The surface that this binder covered was mostly helical: two stretches of the target lying side by side, with a leucine and an isoleucine forming a hydrophobic patch between acidic side chains. The target was a lipid/polyisoprenoid-binding YceI-like domain-containing protein from Alteromonadaceae, and the binder was a 63-residue minibinder. Every structure and binding effect described here was computed, and nothing was measured.

Target sequence: MKKTNLIGLFSAALFTLPAFAAWQVDNQQSRLSIVSVKNAAVTEVHHFQRLEGGLMDSGEFSLSIDLASISSGIEIRDTRMRELLFNVADFPRAVVSARVTPALYQSLKAGQSVATDIDFTINLHGQVGNMSAAVLVTALENGGLQVVTQQPLVLRASEFGLDAGIDALRDIAGLKNINTMVPVSFHLTLQPQ

Starting binder sequence: MKITYEKLREIVKIYAEYAYRGEYEKAIEKLKEKFPNEIIEELIEKYLPNEEFGEKLREILRR

Predicted starting complex, target first:
């Protein structure tokens, strides 16, 4: 399958992976959560409701996170994050790209796991960062894969131009501070196609 | 009415300078010096509580 025909239409942002990826992210059995700490002590966990992505036989992985799907359980907070923090009108998605060595998961029998570090790039708020996640990869009986963070990774909001948005969130909510170091955890279920 | 992301952040900053001390009438007065009522009303409707607090701010704005 040639990625250029699906990804190369106009801009790099139109498609995450072609429909022919060997595995696709199962949004209903996946979760990506972020942790927000305000006033130095109050901890809240949010998640994104729409994840799209897949893994090619070549080991190429892409994950697109719909930033407008952020969910705190409080509608006004979600509205503020969409519009004041992420500015989803201009930056609707965060896009993760990684290349995984196929031997990593091809050697796993169903039920077996391997711990590894996955290096990836993330394009968030128009800024590209390089990060790494310590994960456990498990082969499922149906030929699927599950990928779970072994420890949270920490995203620094300032590297993505998000400090001004965090300041706006702090200000509108009447808070003293919001921590700009954001722990992230996830479990992703990848279904065979 | 549409506002730029930069103007939205400025409006929030001006509002917060006075709201932090509970000075909501002053916050609205300062905003009216720089922005049309229509834009200030949009901030209240979208980003501030729609309960008693938001209603009070809308009342002040309409004075």
């Amino acid at each position: 399958m040639k990625k250029t025909n699906l990804i190369g239409l106009f801009s790099a942002a139109l498609f995450t992976l072609p429909a022919f990826a060997a595995w696709q992210v199962d949004n209903q059995q996946s979760r990506l959560s972020i942790v927000s700490v305000k006033n130095a002590a109050v901890t809240e966990v949010h998640h994104f409701q729409r994840l799209e992505g897949g893994l090619m036989d070549s080991g190429e992985f892409s994950l697109s996170i719909d930033l407008a799907s952020i969910s705190s359980g409080i509608e006004i907070r979600d509205t503020r994050m969409r519009e004041l923090l992420f500015n989803v009108a201009d930056f609707p998605r965060a896009v993760v790209s990684a290349r995984v060595t196929p031997a990593l998961y091809q050697s796993l029998k169903a039920g077996q796991s391997v711990a590894t570090d996955i290096d990836f790039t993330i394009n968030l708020h128009g800024q590209v960062g390089n990060m790494s996640a310590a994960v456990l990869v498990t082969a499922l009986e149906n030929g699927g894969l599950q990928v779970v963070t072994q420890q949270p990774l920490v995203l620094r909001a300032s590297e993505f131009g998000l400090d001004a948005g965090i300041d706006a969130l702090r200000d509108i909510a009447g808070l003293k501070n919001i921590n700009t170091m954001v722990p992230v955890s996830f479990h992703l279920t990848l279904q065979p196609q | 009415m549409k506002i730029t992301y930069e103007k939205l952040r400025e409006i929030v900053k001006i509002y917060a300078e006075y709201a932090y001390r509970g000075e909501y009438e002053k916050a609205i007065e300062k905003l009216k010096e720089k922005f049309p009522n229509e834009i200030i009303e949009e901030l209240i409707e979208k980003y501030l509580p729609n309960e008693e607090f938001g209603e009070k701010l809308r009342e002040i704005l309409r004075r």

At the start, the binder's first helix laid Tyr5 and Leu8 against target Leu84, and Val12 and Tyr15 against target Ile172. From its third helix, Lys46 and Tyr47 met target Glu83. Each design was made from, and compared with, the best one so far, which we'll call the template.

We began with K56L, and predicted binding was reduced. Binder Lys56, in the fourth helix, had no steady contact with the target, and the variant could not be placed reliably, so the contacts offered no explanation.

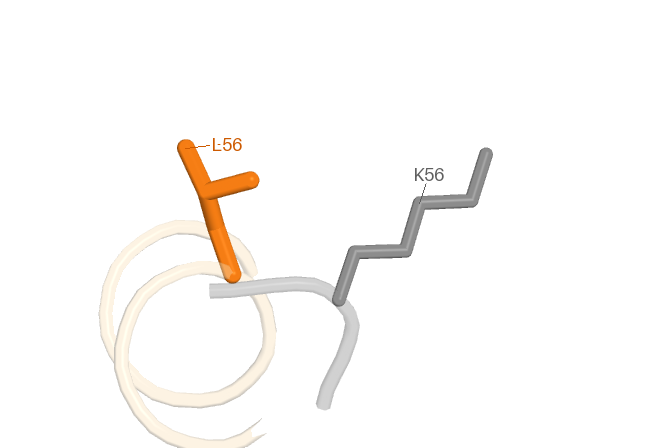
K56L overlaid on the earlier pose with no target residue nearby, in the close-up colours of gray for old side chains, orange for new and blue for the target. Only one of the repeated predictions is pictured each time, with dashes for its possible hydrogen bonds; some don't hold up in repeat predictions, and the text doesn't count them.

Y5F and Y47W together gave a much lower predicted affinity. Binder Tyr5 had hydrogen-bonded to the backbone of target Leu84, and Tyr47 to target Glu83. Both replacements lacked a hydroxyl, but with two mutations and an uncertain pose, neither could be blamed alone.

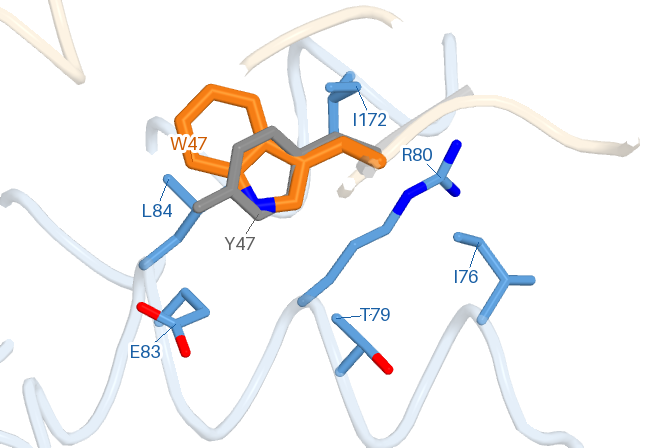
Y47W with target Arg80, Glu83, Leu84 and Ile172.

With Y5H, predicted binding was reduced, and the pose was unreliable. Tyrosine had rested against target Leu84 and Asn87. Histidine can also form hydrogen bonds, but it is shorter and more polar, and may not have reproduced that fit.

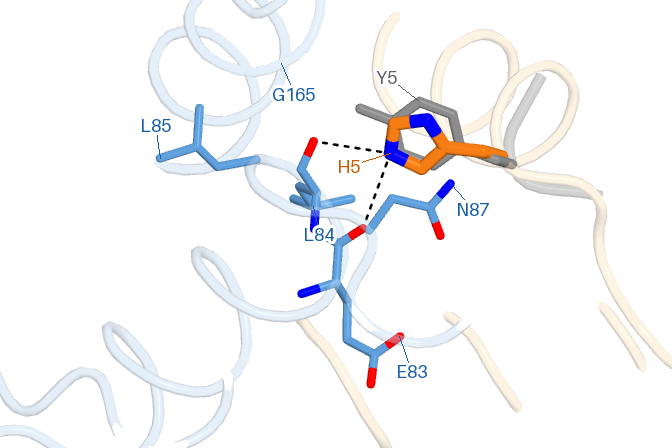
Y5H with target Glu83, Leu84 and Asn87.

L8I sharply lowered predicted affinity. Leu8, in the first helix, had leaned on target Leu84, while the variant found no dependable placement. Isoleucine is similarly hydrophobic but branches closer to the backbone, which suggested that shape mattered here.

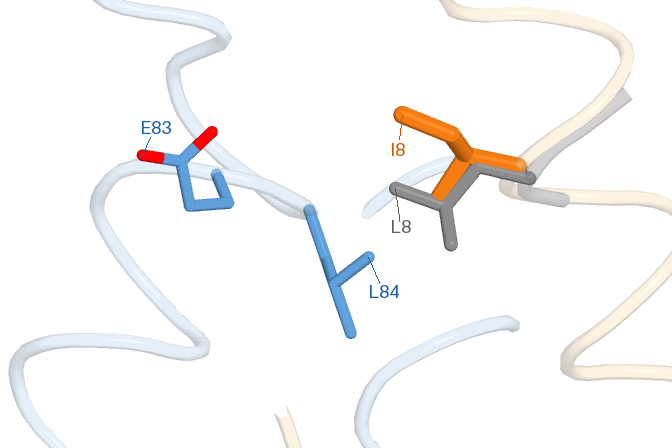
L8I with target Glu83 and Leu84.

Next came L8R with K46P, and predicted binding was greatly reduced. The pair put a charge where Leu8 had met target Leu84, and a helix-breaking proline where Lys46 had formed a salt bridge with target Glu83. Either could have accounted for the loss of a trustworthy pose.

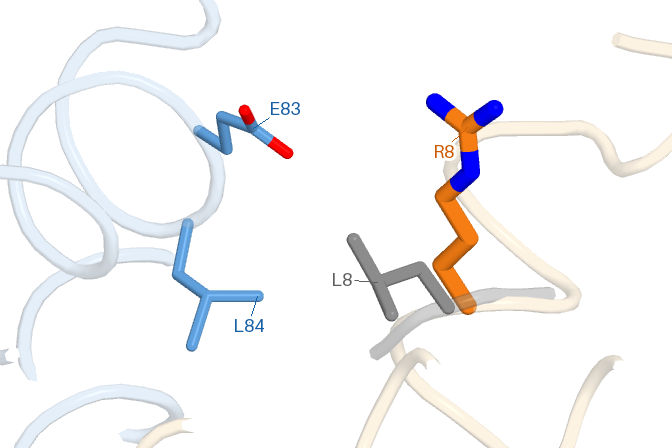
L8R overlaid on the earlier pose, with target Glu83 and Leu84.

For K46Y alone, predicted affinity was far lower, and the binder's position was uncertain. A neutral tyrosine could not replace lysine's salt bridge to target Glu83, so this edge of the site probably favored a positive charge.

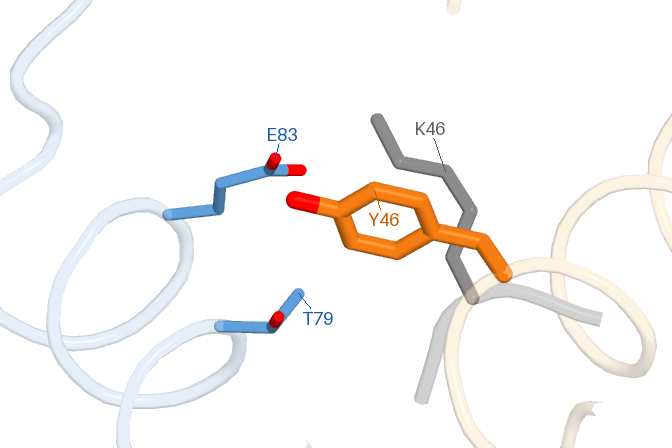
K46Y overlaid on the earlier pose, with target Thr79 and Glu83.

Y5K reduced predicted binding severely, leaving no credible pose. A flexible, charged lysine was presumably a poor substitute for the ring that had lain against target Leu84 and Asn87.

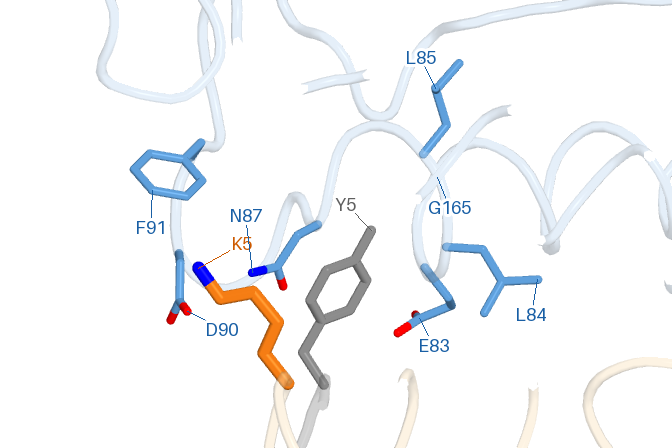
Y5K with target Glu83, Leu84, Asn87 and Asp90.

A16L brought a steep drop in predicted affinity. Ala16, in the first helix, had sat directly against target Asp171. No reliable pose emerged, but leucine may simply have been too bulky for that gap.

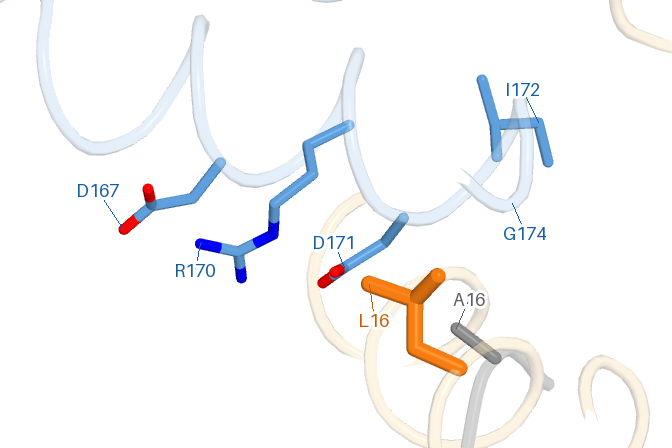
A16L overlaid on the earlier pose, with target Asp167, Arg170, Asp171 and Ile172.

With Y20R, predicted binding was improved. Tyr20, further along the same helix, had only grazed target Gly174 and Leu175. Arginine formed a salt bridge with target Asp171, which apparently outweighed its closeness to the like charge of target Arg170. This design became the template.

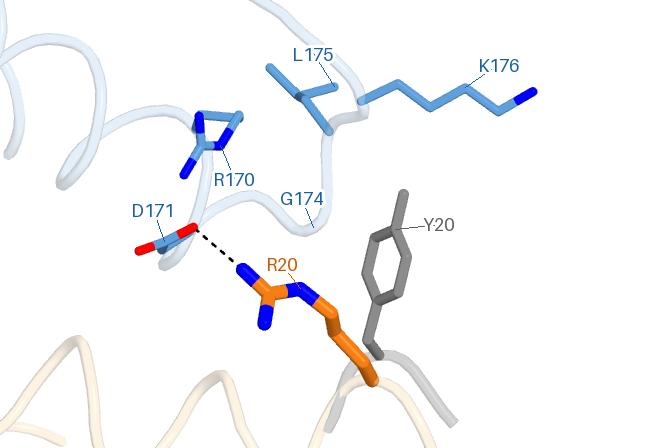
Y20R with target Arg170, Asp171, Gly174 and Leu175.

Combining A16G with R62F gave a much higher predicted affinity. Glycine only brushed target Asp171, where alanine had pressed against it, while position 62, in the fourth helix, made no steady target contact before or after. Relief of crowding at 16 would fit the leucine result, but neither mutation was tested alone. Both were carried forward.

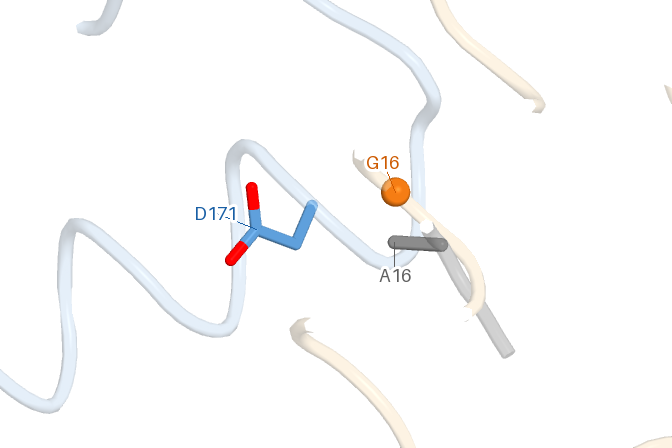
A16G with target Asp171.

L43F strongly reduced predicted binding. Phenylalanine still touched target Ile172 from the third helix, as leucine had, but neighboring binder Tyr47 lost its packing against target Leu84 and Ile172. The larger ring seemed to have nudged Tyr47 off the hydrophobic patch.

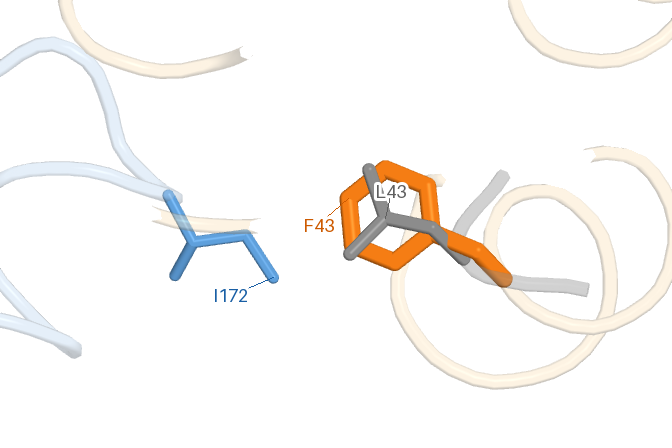
L43F with target Ile172.

After R9L, predicted affinity was higher. Arg9, in the first helix, had rested on target Ala164, whereas leucine made glancing contact with target Leu84, Ala164 and Ala168. Those nonpolar neighbors perhaps suited an uncharged side chain, even without tight packing. Leu9 joined the template.

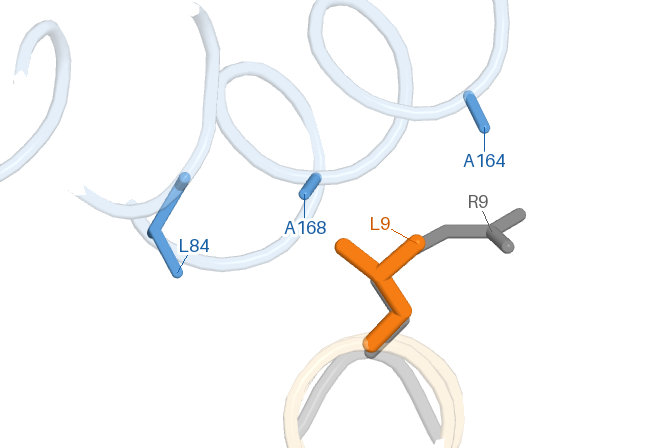
R9L with target Leu84, Ala164 and Ala168.

V12Y came with K13H, and predicted binding was heavily reduced. Binder Val12 had nestled among target Leu84, Ala168, Asp171 and Ile172, while Lys13 had only skimmed Asp171. Crowding by tyrosine was a plausible cause, though the paired mutations and doubtful pose left that open.

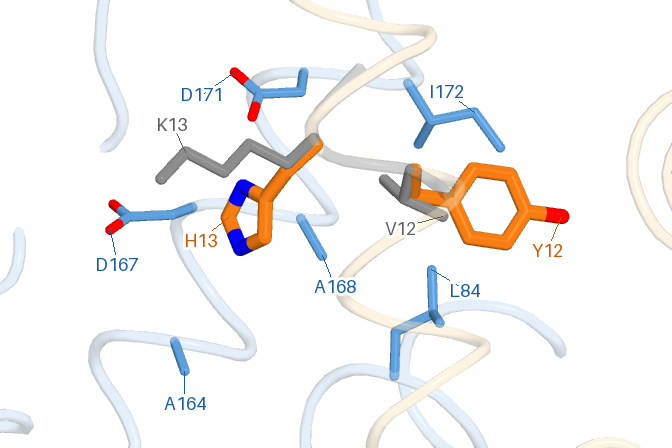
V12Y and K13H with target Leu84, Ala168, Asp171 and Ile172.

I39E left predicted binding essentially unchanged. Neither isoleucine nor glutamate held a contact with the target from this spot in the third helix, and the template stayed as it was.

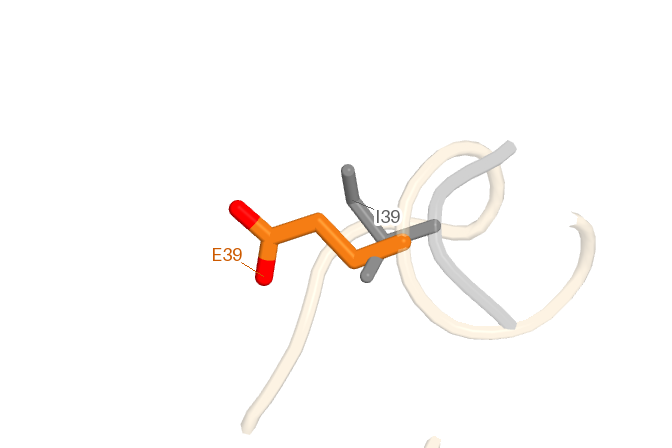
I39E, with no target residue close enough to draw.

With Y47F, too, predicted binding was about the same. Phenylalanine gave up the hydrogen bond to target Glu83, but kept the packing against Thr79, Glu83, Leu84 and Ile172 and the backbone hydrogen bond to Arg80. It also packed against Arg80, and binder Lys46 settled closer against Glu83. The ring thus appeared to matter more than the hydroxyl, though the template retained tyrosine.

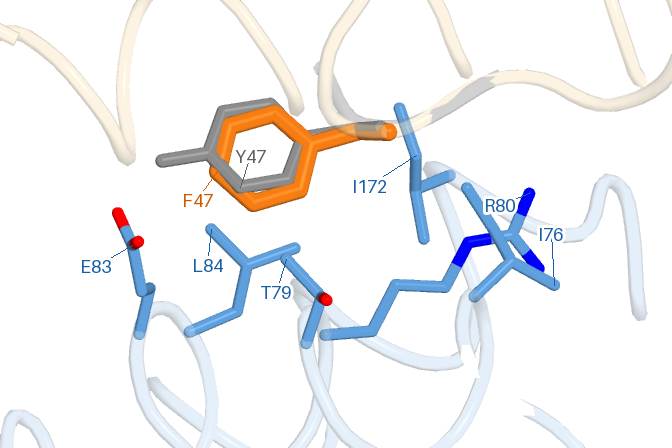
Y47F with target Thr79, Arg80, Glu83, Leu84 and Ile172.

Y5F paired with L8D made predicted affinity much lower. Phe5 stayed against target Leu84 and Asn87 and reached Glu83, but lost the hydrogen bond to the Leu84 backbone. Asp8 scarcely reached Leu84, and put a negative charge beside that hydrophobic residue. Binder Tyr47 also shifted, losing its contact with target Thr79 and its hydrogen bond to Glu83 while gaining packing against Arg80. Either mutation could have driven the decline.

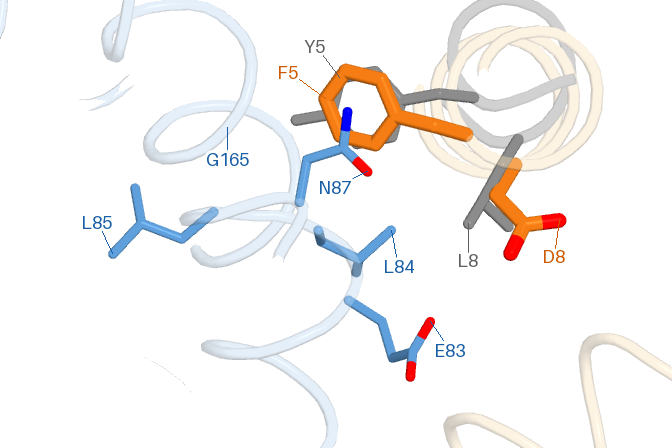
Y5F and L8D with target Glu83, Leu84 and Asn87.

Predicted binding was effectively unchanged by N50G. This binder loop position had no lasting contact with the target as either residue, and the mutation was not kept.

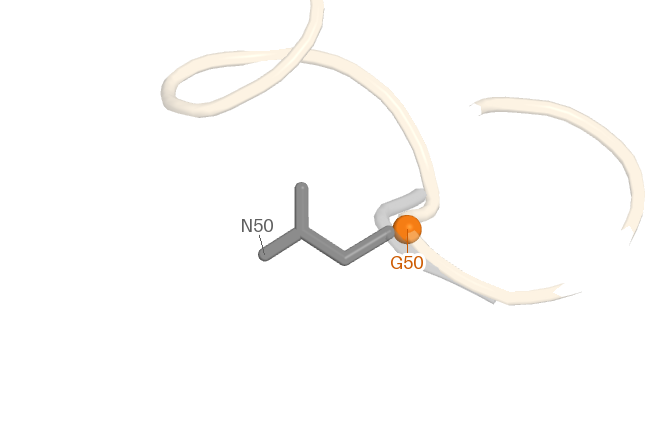
N50G, with no target residue close enough to draw.

L9E together with L43F greatly reduced predicted binding, and the pose became unreliable. Glutamate put a charge where Leu9 had lightly touched target Leu84, Ala164 and Ala168. Since L43F, beside target Ile172, had already been costly alone, glutamate's share could not be separated out.

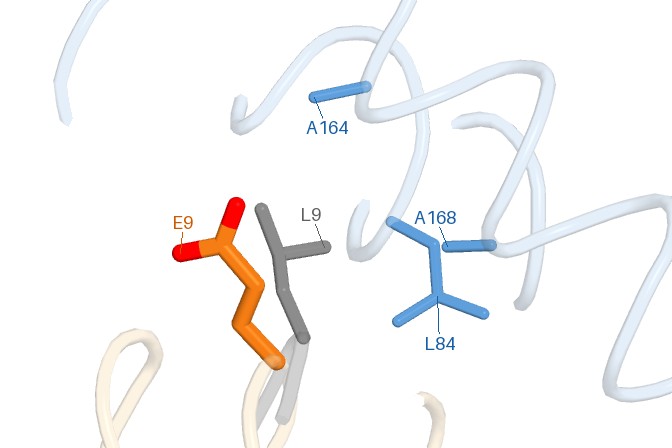
L9E with target Leu84, Ala164 and Ala168.

The best design overall therefore carried R9L, A16G, Y20R and R62F. Its predicted binding was greatly improved over the start, and its interface was modelled with confidence. In that model, binder Arg20 lay against target Gly174, and its earlier salt bridge to Asp171 was no longer evident.

Final binder sequence: MKITYEKLLEIVKIYGEYARRGEYEKAIEKLKEKFPNEIIEELIEKYLPNEEFGEKLREILFR

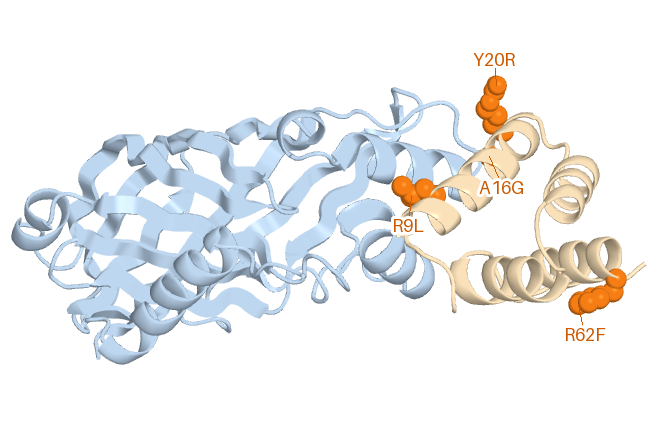
The whole final complex, with the target in pale blue, the binder in pale orange and the side chains that differ from the start as orange spheres.

So what did this target want? The predictions favored a close hydrophobic fit over target Leu84 and Ile172, supplied by binder Leu8, Val12, Tyr15, Leu43, Leu48 and an aromatic ring at 47, either tyrosine or phenylalanine. Around that center, they favored Tyr5 for its packing and its hydrogen bond to the Leu84 backbone, and a positive Lys46 opposite target Glu83. They also preferred leucine to arginine at 9, arginine to tyrosine at 20, and a very small residue at 16, although glycine's gain was only seen alongside Phe62.

What they disfavored was extra bulk at 16, 43 and probably 12, histidine or lysine at 5, and tyrosine in place of the charge at 46. At position 8, charged residues appeared only in paired mutations that fared poorly, and even isoleucine was predicted to be a poor stand-in for leucine.